# Design review: an antibody Fv against the toxin RelE

The starting design is an antibody Fv of 234 residues, modelled against the addiction module toxin RelE from Pseudomonadota. None of these binders has been made or assayed, so every structure and binding effect is a prediction.

Target sequence: MMLPVVYRRRAQQDLVVAFDWFEEQRAQLGDEFLEAVQSTFRTIELYPEMFAVVHDEVRRAIVPRFPFAVFYLVEPRRTVVLRVLHTARNPALWPAARRRVR

Starting design: VH: EVQLVQSGAEVKKPGESLKISCKGSGYKSERDAIGWVRQMPGKGLEWMGYIKPQYFFFRYSEKFKVQVTISADKSISTAYLQWSSLKASDTAMYYCARDTRSRGKRLFIFVWGQGTLVTVSS VL: DIVMTQTPLSLSVTPGQPASISCRSSQSLTQKKRKVYLHWYLQKPGQSPQLLIYEISKRASGVPDRFSGSGSGTDFTLKISRVEAEDVGVYYCMQSYKNIITFGQGTKVEIK

Here is the predicted structure of the unmutated complex.
């Protein structure tokens, strides 16, 4: 069963910041990062409960080849990406499950 | 050969919603981007933002990021520009534009749609 | 955002004479890894914009060799060696540094 990925504004901002940083390092490295993130999103869509819950109901999927993780919730008809964070970030900065989508 | 076909002209009243479309031949490359450009009557070109449909990645210019929603449906090779509540100042021609990528060197070198005229008046 | 300033904003040219359009960016566009972020578009009356010059100096397919682009840093120029009637329209420079796009104000080119 496939649950489409949607993401919050904060997660979209996370992607833009990371993309810009990788592009500053090497041309097209940002696109390689987005490709890896997309691969992670596809896995989440196909297997929403594959990755472990790390806090509340929030799950963490590691992005292959990059030091980033996707934090998401599973909802009945979709998966909601809350954040995309560098894996070295302080765990206290990880998102909480009860943030309201509006 | 890449072609972009936009939805037809719209006449709307202030406060109404609107979603216009830009259909192209395949968003096959994960690096493809579709952008939107506004041209107010008698004015120049304004970049609004873009989406990379294969990556769930979109980016707005600062001026437009609260005013519009850019989205896509990759299954039908279509990008969208949407307003929840139109204003008279949204009266303009809207173009979509596709990045004509060749082996990663020509980012944001665009092929343009034919334009969609949106008129918002009382 | 990077601001792009074109001069002149309007240009009236006798057919067969040269024309030159200047574009200045608020930040350098020629840096790192041979990436170049400056492009030129023409919008003919009643038409969508079309690519003329990409990466400062490279002509798009089908663009006559009377069009040329040059520049570096923050200062860029589009030249038309001999203006023809079909060249009328509004010319825009566009920058794409860090995948953030801004256009110049446009330069309207007319025939005297």
């Amino acid at each position: 069963m496939m649950l489409p990925v949607v993401y919050r504004r904060r997660a979209q901002q996370d992607l833009v910041v990371a993309f810009d940083w990788f592009e500053e390092q090497r041309a097209q490295l940002g696109d390689e990062f987005l490709e890896a993130v997309q691969s992670t999103f596809r896995t989440i869509e196909l297997y929403p409960e594959m990755f472990a819950v790390v806090h509340d109901e929030v799950r963490r999927a590691i992005v292959p080849r990059f030091p980033f993780a996707v934090f998401y919730l599973v909802e009945p008809r979709r998966t909601v990406v809350l954040r995309v964070l560098h894996t070295a970030r302080n765990p206290a900065l990880w998102p909480a499950a009860r943030r309201r989508v509006r | 050969e890449v072609q972009l076909v936009q939805s037809g002209a719209e006449v709307k009243k202030p406060g109404e919603s609107l979603k216009i479309s830009c259909k192209g031949s395949g968003y096959k490359s994960e690096r493809d981007a579709i952008g939107w450009v506004r041209q107010m009557p008698g004015k120049g070109l304004e970049w609004m933002g873009y989406i990379k449909p294969q990556y769930f990645f979109f980016r707005y210019s600062e001026k437009f990021k609260v005013q519009v929603t850019i989205s896509a449906d990759k299954s039908i090779s279509t990008a969208y520009l949407q307003w929840s509540s139109l204003k008279a100042s949204d009266t303009a021609m809207y173009y979509c534009a596709r990045d004509t990528r060749s082996r990663g060197k020509r980012l944001f070198i665009f092929v343009w749609g034919q334009g969609t005229l949106v008129t918002v008046s009382s | 955002d990077i601001v792009m300033t074109q001069t002149p904003l309007s240009l009236s040219v006798t057919p067969g004479q040269p024309a030159s359009i200047s574009c200045r960016s608020s930040q350098s566009l020629t840096q790192k890894k041979r990436k170049v972020y400056l492009h030129w578009y023409l919008q003919k009356p009643g038409q969508s914009p079309q690519l003329l010059i990409y990466e400062i100096s490279k002509r798009a397919s089908g663009v006559p060799d009377r069009f040329s682009g040059s520049g570096s840093g923050t200062d860029f120029t589009l030249k038309i060696s001999r203006v023809e009637a079909e060249d009328v329209g509004v010319y825009y420079c566009m920058q794409s540094y860090k995948n953030i796009i801004t256009f110049g104000q446009g330069t309207k080119v007319e025939i005297k």

Numbering runs sequentially along each chain, not by an antibody scheme. Binder residues are marked heavy or light.

The Fv sits on a mostly helical face of RelE, chiefly through CDR-H2. Heavy Phe57 lies on a hydrophobic patch of target Leu15, Val16, Phe19 and Leu34, while heavy Tyr55 covers target Leu34, Glu35 and Gln38. Heavy Phe56 and Phe58 meet the strand at target Tyr7.

Salt bridges ring this core: heavy Lys52 and Arg101 pair with target Asp31, heavy Arg59 with target Asp20, and light Lys98 with target Glu24. Heavy Glu30 pairs with target Arg42 but also lies near the like charge of target Glu35.

Each mutant is built on, and compared with, the best design so far, called the template.

## CDR-H2 and CDR-L3

Mutant 1, heavy Y55E/G104N with light N99K, has lower predicted affinity. Heavy Glu55 keeps the contact with target Gln38 but loses Leu34 and Glu35, plausibly because a short acid suits neither a leucine nor another acid. Light Lys99 pairs with target Asp31, but the pose shifts and heavy Lys52 loses that partner. Heavy position 104 still only grazes target Gln28.

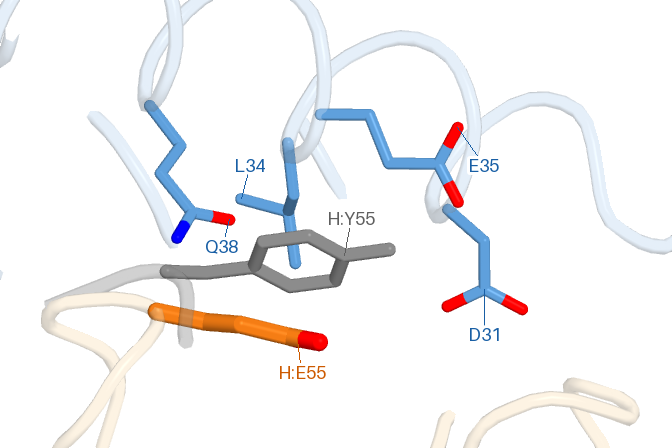
Heavy Y55E beside target Asp31, Leu34, Glu35 and Gln38, with the old side chain gray, the new one orange and target residues blue. The close-ups each come from a single predicted structure, whose polar contacts are dashed; only those that persist from model to model count as bonds in the text.

Mutant 2 combines heavy T100R/G104K with light K98I and is predicted to be neutral, so the template stays. Light Ile98 trades the salt bridge to target Glu24 for packing against Asp20 and Glu24, which suggests that this bridge is dispensable. Neither new heavy-chain charge finds a lasting partner.

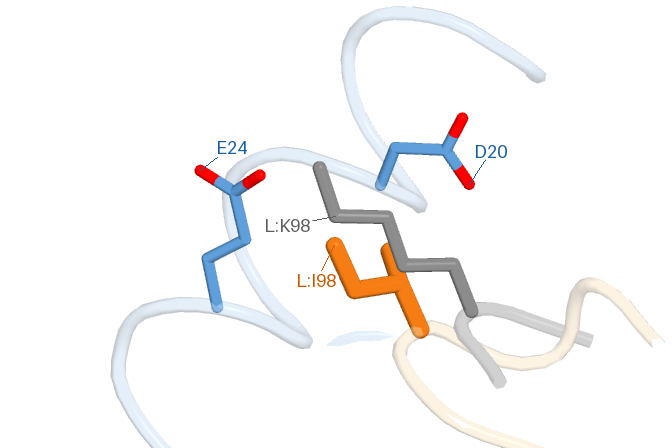
Light K98I with target Asp20 and Glu24.

With heavy F57W/R59P/K105R, mutant 3 is far less likely to bind, by the model. It has no reliable placement, so only the old contacts offer clues. Tryptophan may be too large for the hydrophobic patch, while proline cannot pair with target Asp20 and may distort the backbone. The replaced heavy Lys105 is peripheral.

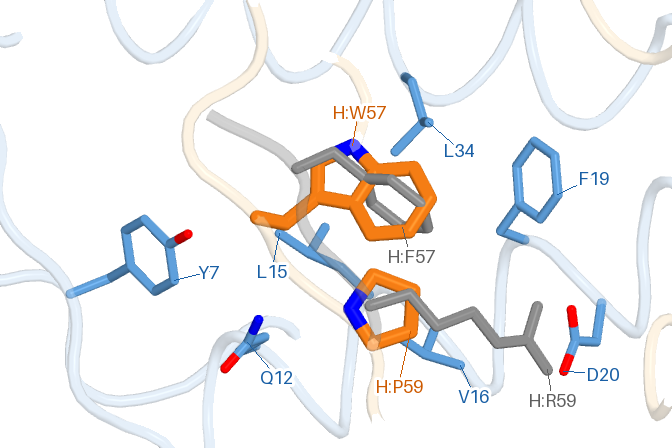
Heavy F57W/R59P with target Leu15, Val16, Phe19, Asp20 and Leu34.

In mutant 4, heavy Y55R with light K98R/N99F, predicted affinity falls. Heavy Arg55 rests against target Glu35 and hydrogen-bonds to Gln38, but leaves Leu34. Light Arg98 keeps the bridge to target Glu24, and light Phe99 reaches target Glu23 as well as Phe19. Both charges at heavy position 55 give up the leucine contact, hinting that the ring's packing matters more than charge.

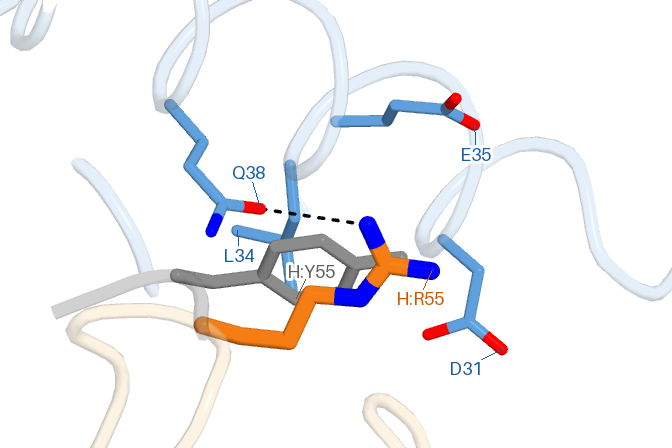
Heavy Y55R with target Asp31, Leu34, Glu35 and Gln38.

Mutant 5 carries heavy F56D/K105G with light Y97R; predicted affinity rises, and it becomes the template. Heavy Asp56 gives up packing against target Tyr7 and Phe41, but keeps the backbone hydrogen bond to Tyr7 and adds a further hydrogen bond to it. A small polar group may suit this strand, although no substitution is isolated. Heavy Gly105 only skims the target, and light Arg97 makes no lasting contact. Heavy Phe58 comes off target Tyr7, and light Lys98 off target Glu24.

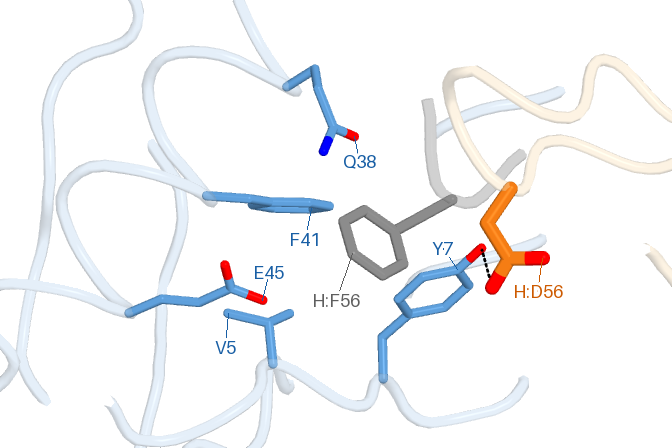
Heavy F56D with target Val5, Tyr7, Gln38, Phe41 and Glu45.

Heavy Y50R/F57V/R59H, mutant 6, is predicted to be strongly deleterious, and no dependable complex emerges. Valine probably cannot span the patch that heavy Phe57 covers. Histidine, shorter and mostly uncharged, is an unlikely substitute for heavy Arg59 against target Val16 and Asp20. Heavy Y50R also puts a charge where tyrosine brushes target Phe19.

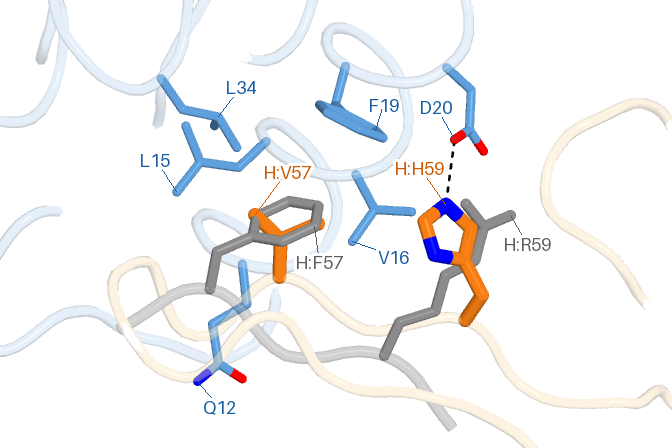
Heavy F57V/R59H with target Leu15, Val16, Phe19, Asp20 and Leu34.

## CDR-H1, CDR-H2 and the acidic helix

Predicted affinity is about the same for mutant 7, heavy E30T/R106N with light Q31R, and it is not adopted. Heavy Glu30 has no lasting contact in this template. Threonine there adds a hydrogen bond to target Glu35, with no evident net benefit. The other two positions stay off the interface.

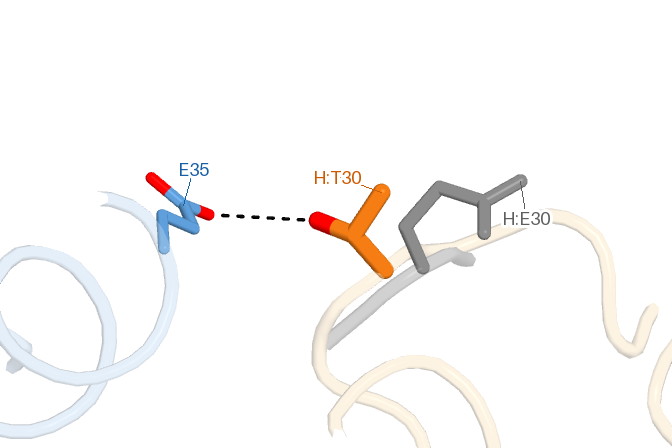
Heavy E30T with target Glu35.

Mutant 8, heavy F57V/G104A with light R34Y, is expected to be a much weaker binder, and its placement is unresolved. In the template, heavy Gly104 only grazes target Ala27 and light Arg34 has no stable contact. Because heavy Arg59 is retained this time, losing the heavy Phe57 ring from the hydrophobic patch is the likeliest cause.

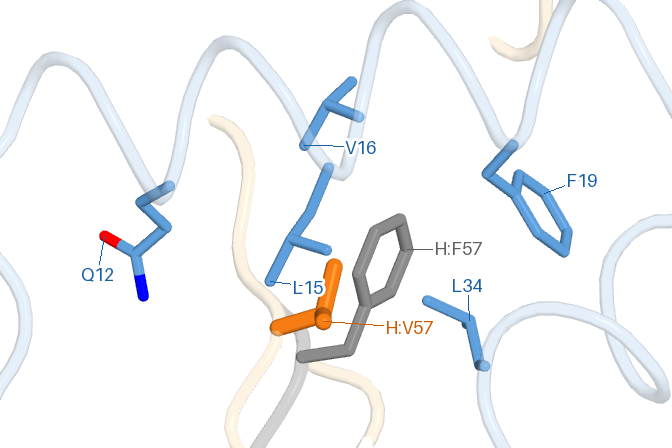
Heavy F57V with target Gln12, Leu15, Val16, Phe19 and Leu34.

With heavy Q54S/Y55E/R59H, mutant 9, predicted affinity falls sharply, and the model settles on no convincing pose. Heavy Gln54 has little contact to lose. Heavy Tyr55, however, covers target Leu34 and hydrogen-bonds to Glu35 in the template, and heavy Arg59 holds target Asp20. Replacing both probably loosens the two flanks of the core together.

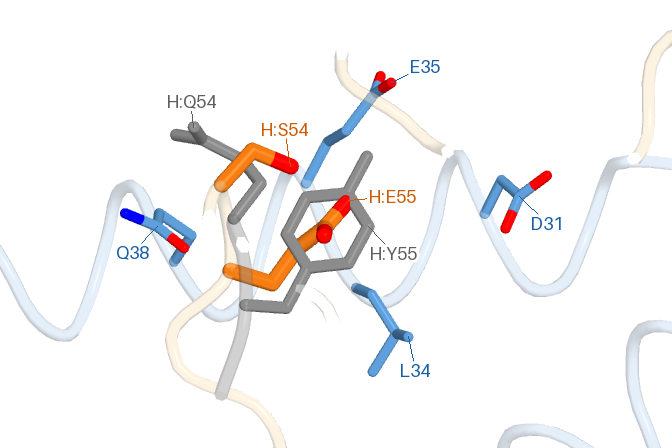
Heavy Q54S/Y55E with target Asp31, Leu34, Glu35 and Gln38.

Mutant 10, heavy R31Y/R59S with light R34S, is predicted to be deleterious. In the template, heavy Arg31 hydrogen-bonds to target Gln28, lies against Asp31 and pairs with Glu35; tyrosine offers only packing against the first two. Heavy Ser59 loses the bridge to target Asp20, and heavy Tyr55 its hydrogen bond to target Glu35. Light position 34 stays out of contact, so the lost polar interactions are the likelier explanation.

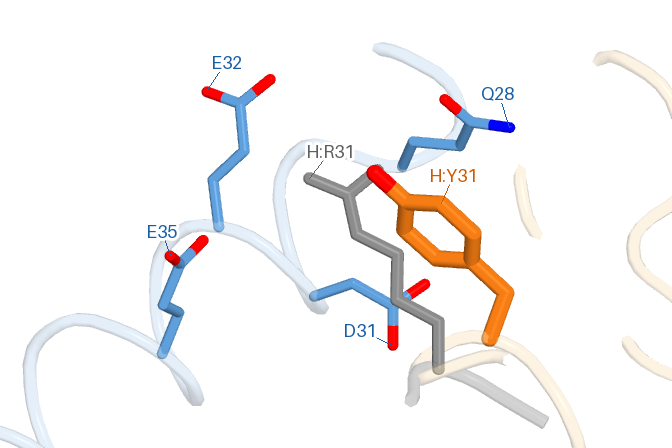
Heavy R31Y with target Gln28, Asp31, Glu32 and Glu35.

Heavy R31K with light Q31D/N99G leaves the predicted affinity of mutant 11 essentially unchanged, and the template stands. Heavy Lys31 scarcely reaches target Glu35, light Gly99 leaves target Phe19, and light position 31 remains uninvolved. Heavy Phe58 regains target Tyr7. Either that compensates, or the contacts of heavy Arg31 matter less than they appear to.

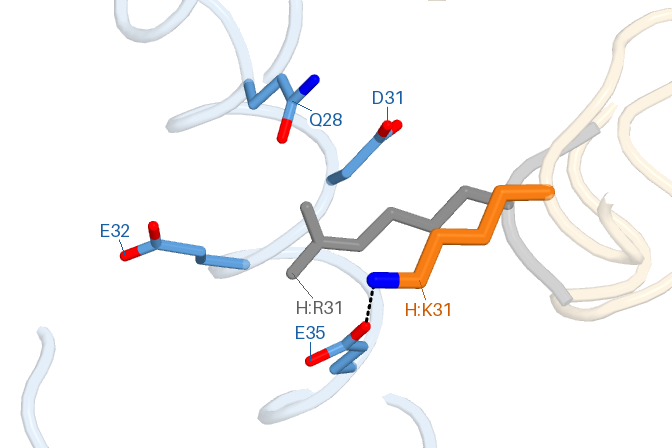
Heavy R31K with target Gln28, Asp31, Glu32 and Glu35.

For mutant 12, heavy Y55M/R59E with light R34G, predicted affinity is far lower. With no trustworthy pose, the reasons must be inferred from the template. Heavy Glu59 would face target Asp20 with a like charge, and heavy Met55 lacks the tyrosine's ring and hydroxyl for target Leu34 and Glu35. The light substitution removes no stable contact.

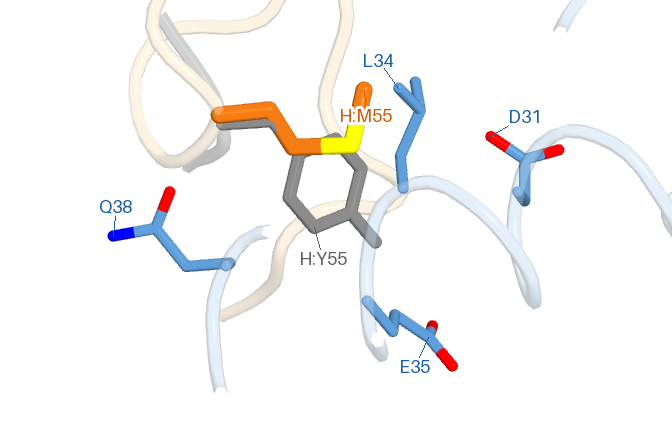
Heavy Y55M, laid onto the template's pose, with target Asp31, Leu34, Glu35 and Gln38.

Mutant 13, heavy R31E/R101W with light R34E, is less likely to bind, by the model. Heavy Glu31 loses all the arginine's contacts and may be repelled by target Asp31, Glu32 and Glu35. Heavy position 101, out of contact in this template, reaches target Phe19 as tryptophan, apparently without making up the loss. Light Glu34 stays clear of the target.

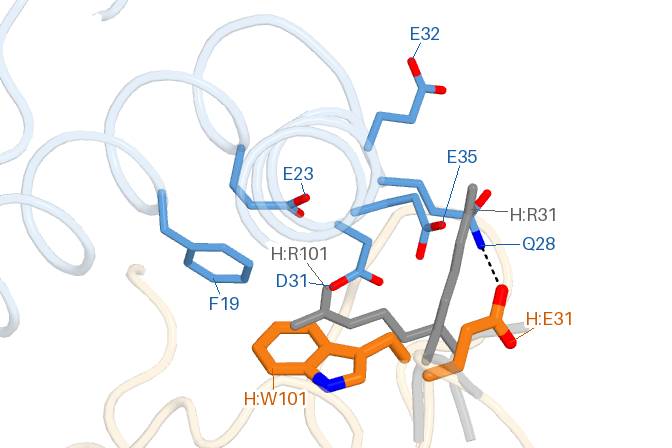
Heavy R31E/R101W with target Phe19, Glu23, Gln28, Asp31, Glu32 and Glu35.

Mutant 14 joins heavy R31N/Q54K to light N99G; it is predicted to be neutral and is not carried forward. Heavy Asn31 and light Gly99 both disengage, while heavy Lys54 makes a backbone hydrogen bond to target Gln38 and light Lys98 returns to target Glu24. Heavy Arg31 again looks replaceable, at least when other contacts form.

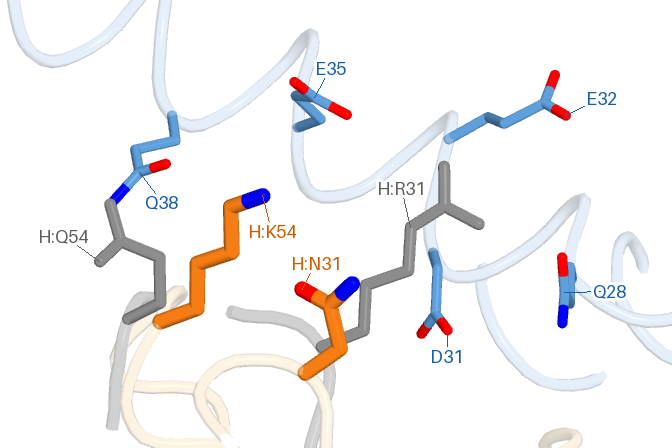
Heavy R31N/Q54K with target Gln28, Asp31, Glu32, Glu35 and Gln38.

## The outer loops and the strand at target Tyr7

Predicted affinity is higher for mutant 15, heavy E30T/F108V with light S96E, which becomes the template. None of these positions holds a stable target contact before or after, so the contacts do not explain the gain. Heavy E30T also appears in neutral mutant 7. An indirect effect on loop shape is possible but unproven.

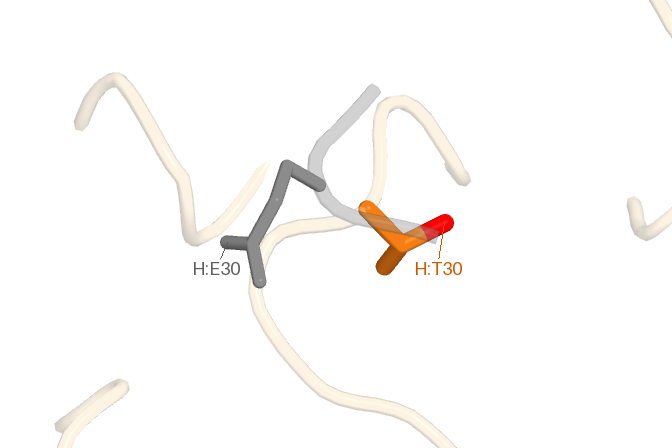
Heavy E30T, with no target residue close enough to be drawn.

Light V36A/K58N/K98I makes mutant 16 a weaker binder in the prediction. Light Ile98 gains packing against target Glu24 and light Asn99 against target Phe19, while light positions 36 and 58 remain out of contact. Heavy Asp56 loses a hydrogen bond to target Tyr7, which may contribute. Since light K98I also occurs in neutral mutant 2, it cannot simply take the blame.

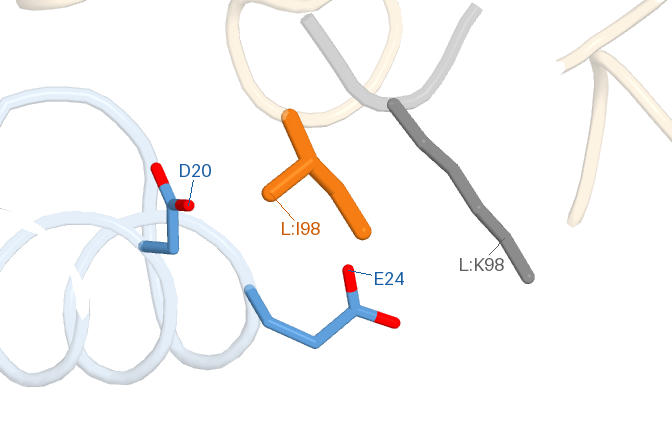
Light K98I with target Asp20 and Glu24.

In mutant 17, heavy R31K/F58L/R103E, predicted affinity falls. Heavy Leu58 loses the ring's packing against target Tyr7 and Gln12, along with the backbone hydrogen bond to Gln12. Heavy Lys31 disengages, heavy Tyr55 loses its hydrogen bond to target Glu35, and heavy Glu103 only grazes target Gln28, as the arginine does. Heavy R31K is tolerated in mutant 11, so suspicion rests on heavy F58L and perhaps the added acid.

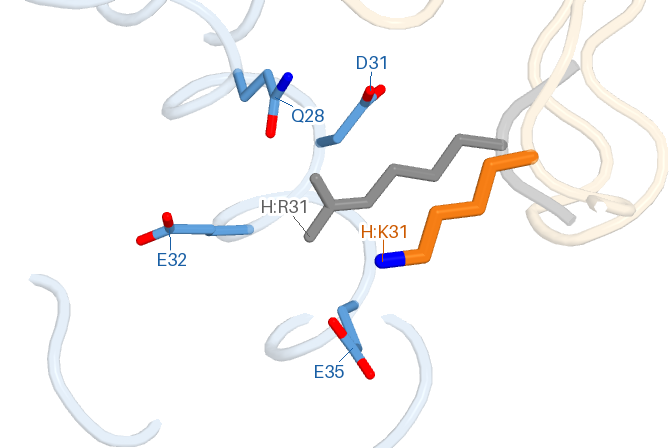
Heavy R31K with target Gln28, Asp31, Glu32 and Glu35.

## The whole interface

The best design is mutant 15, which carries heavy E30T/F56D/K105G/F108V and light S96E/Y97R. It is expected to be a much stronger binder than the start, although confidence in its modelled interface is only moderate.

Final design: VH: EVQLVQSGAEVKKPGESLKISCKGSGYKSTRDAIGWVRQMPGKGLEWMGYIKPQYDFFRYSEKFKVQVTISADKSISTAYLQWSSLKASDTAMYYCARDTRSRGGRLVIFVWGQGTLVTVSS VL: DIVMTQTPLSLSVTPGQPASISCRSSQSLTQKKRKVYLHWYLQKPGQSPQLLIYEISKRASGVPDRFSGSGSGTDFTLKISRVEAEDVGVYYCMQERKNIITFGQGTKVEIK

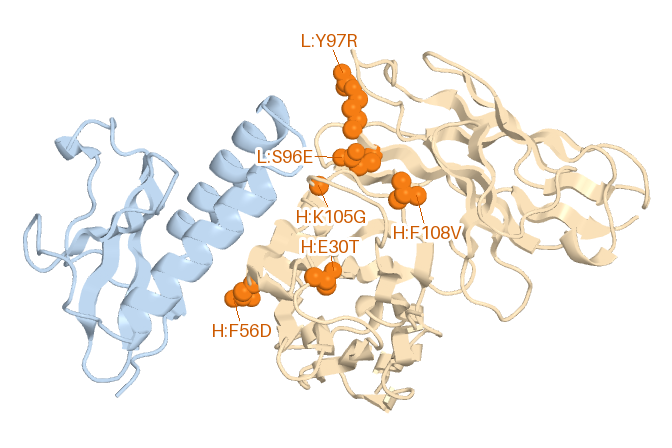
The final complex, with the target pale blue, the binder pale orange and side chains that differ from the start as orange spheres.

The predictions favor an interface carried by heavy positions 55 to 59, though each preference is inferred from substitutions made in groups. They favor phenylalanine at heavy 57 for target Leu15, Val16, Phe19 and Leu34, and tyrosine at heavy 55 for target Leu34 and Glu35. Toward the strand, they favor phenylalanine at heavy 58 against target Tyr7 and Gln12, and accept a small hydrogen-bonding aspartate at heavy 56.

Around this core, they favor long basic side chains facing the target's acids, above all heavy Arg59 at target Asp20. Heavy Lys52, never varied, pairs with target Asp31. Heavy Arg31 pairs with target Glu35, although lysine and asparagine can be tolerated there. The light chain adds little directly beyond a hydrogen bond from light Asn99 to target Asp20.

The predictions argue against resizing heavy Phe57, removing the rings at heavy 55 or 58, replacing heavy Arg59, and placing an acid at heavy 31 or 59, where it would face the target's own negative charges.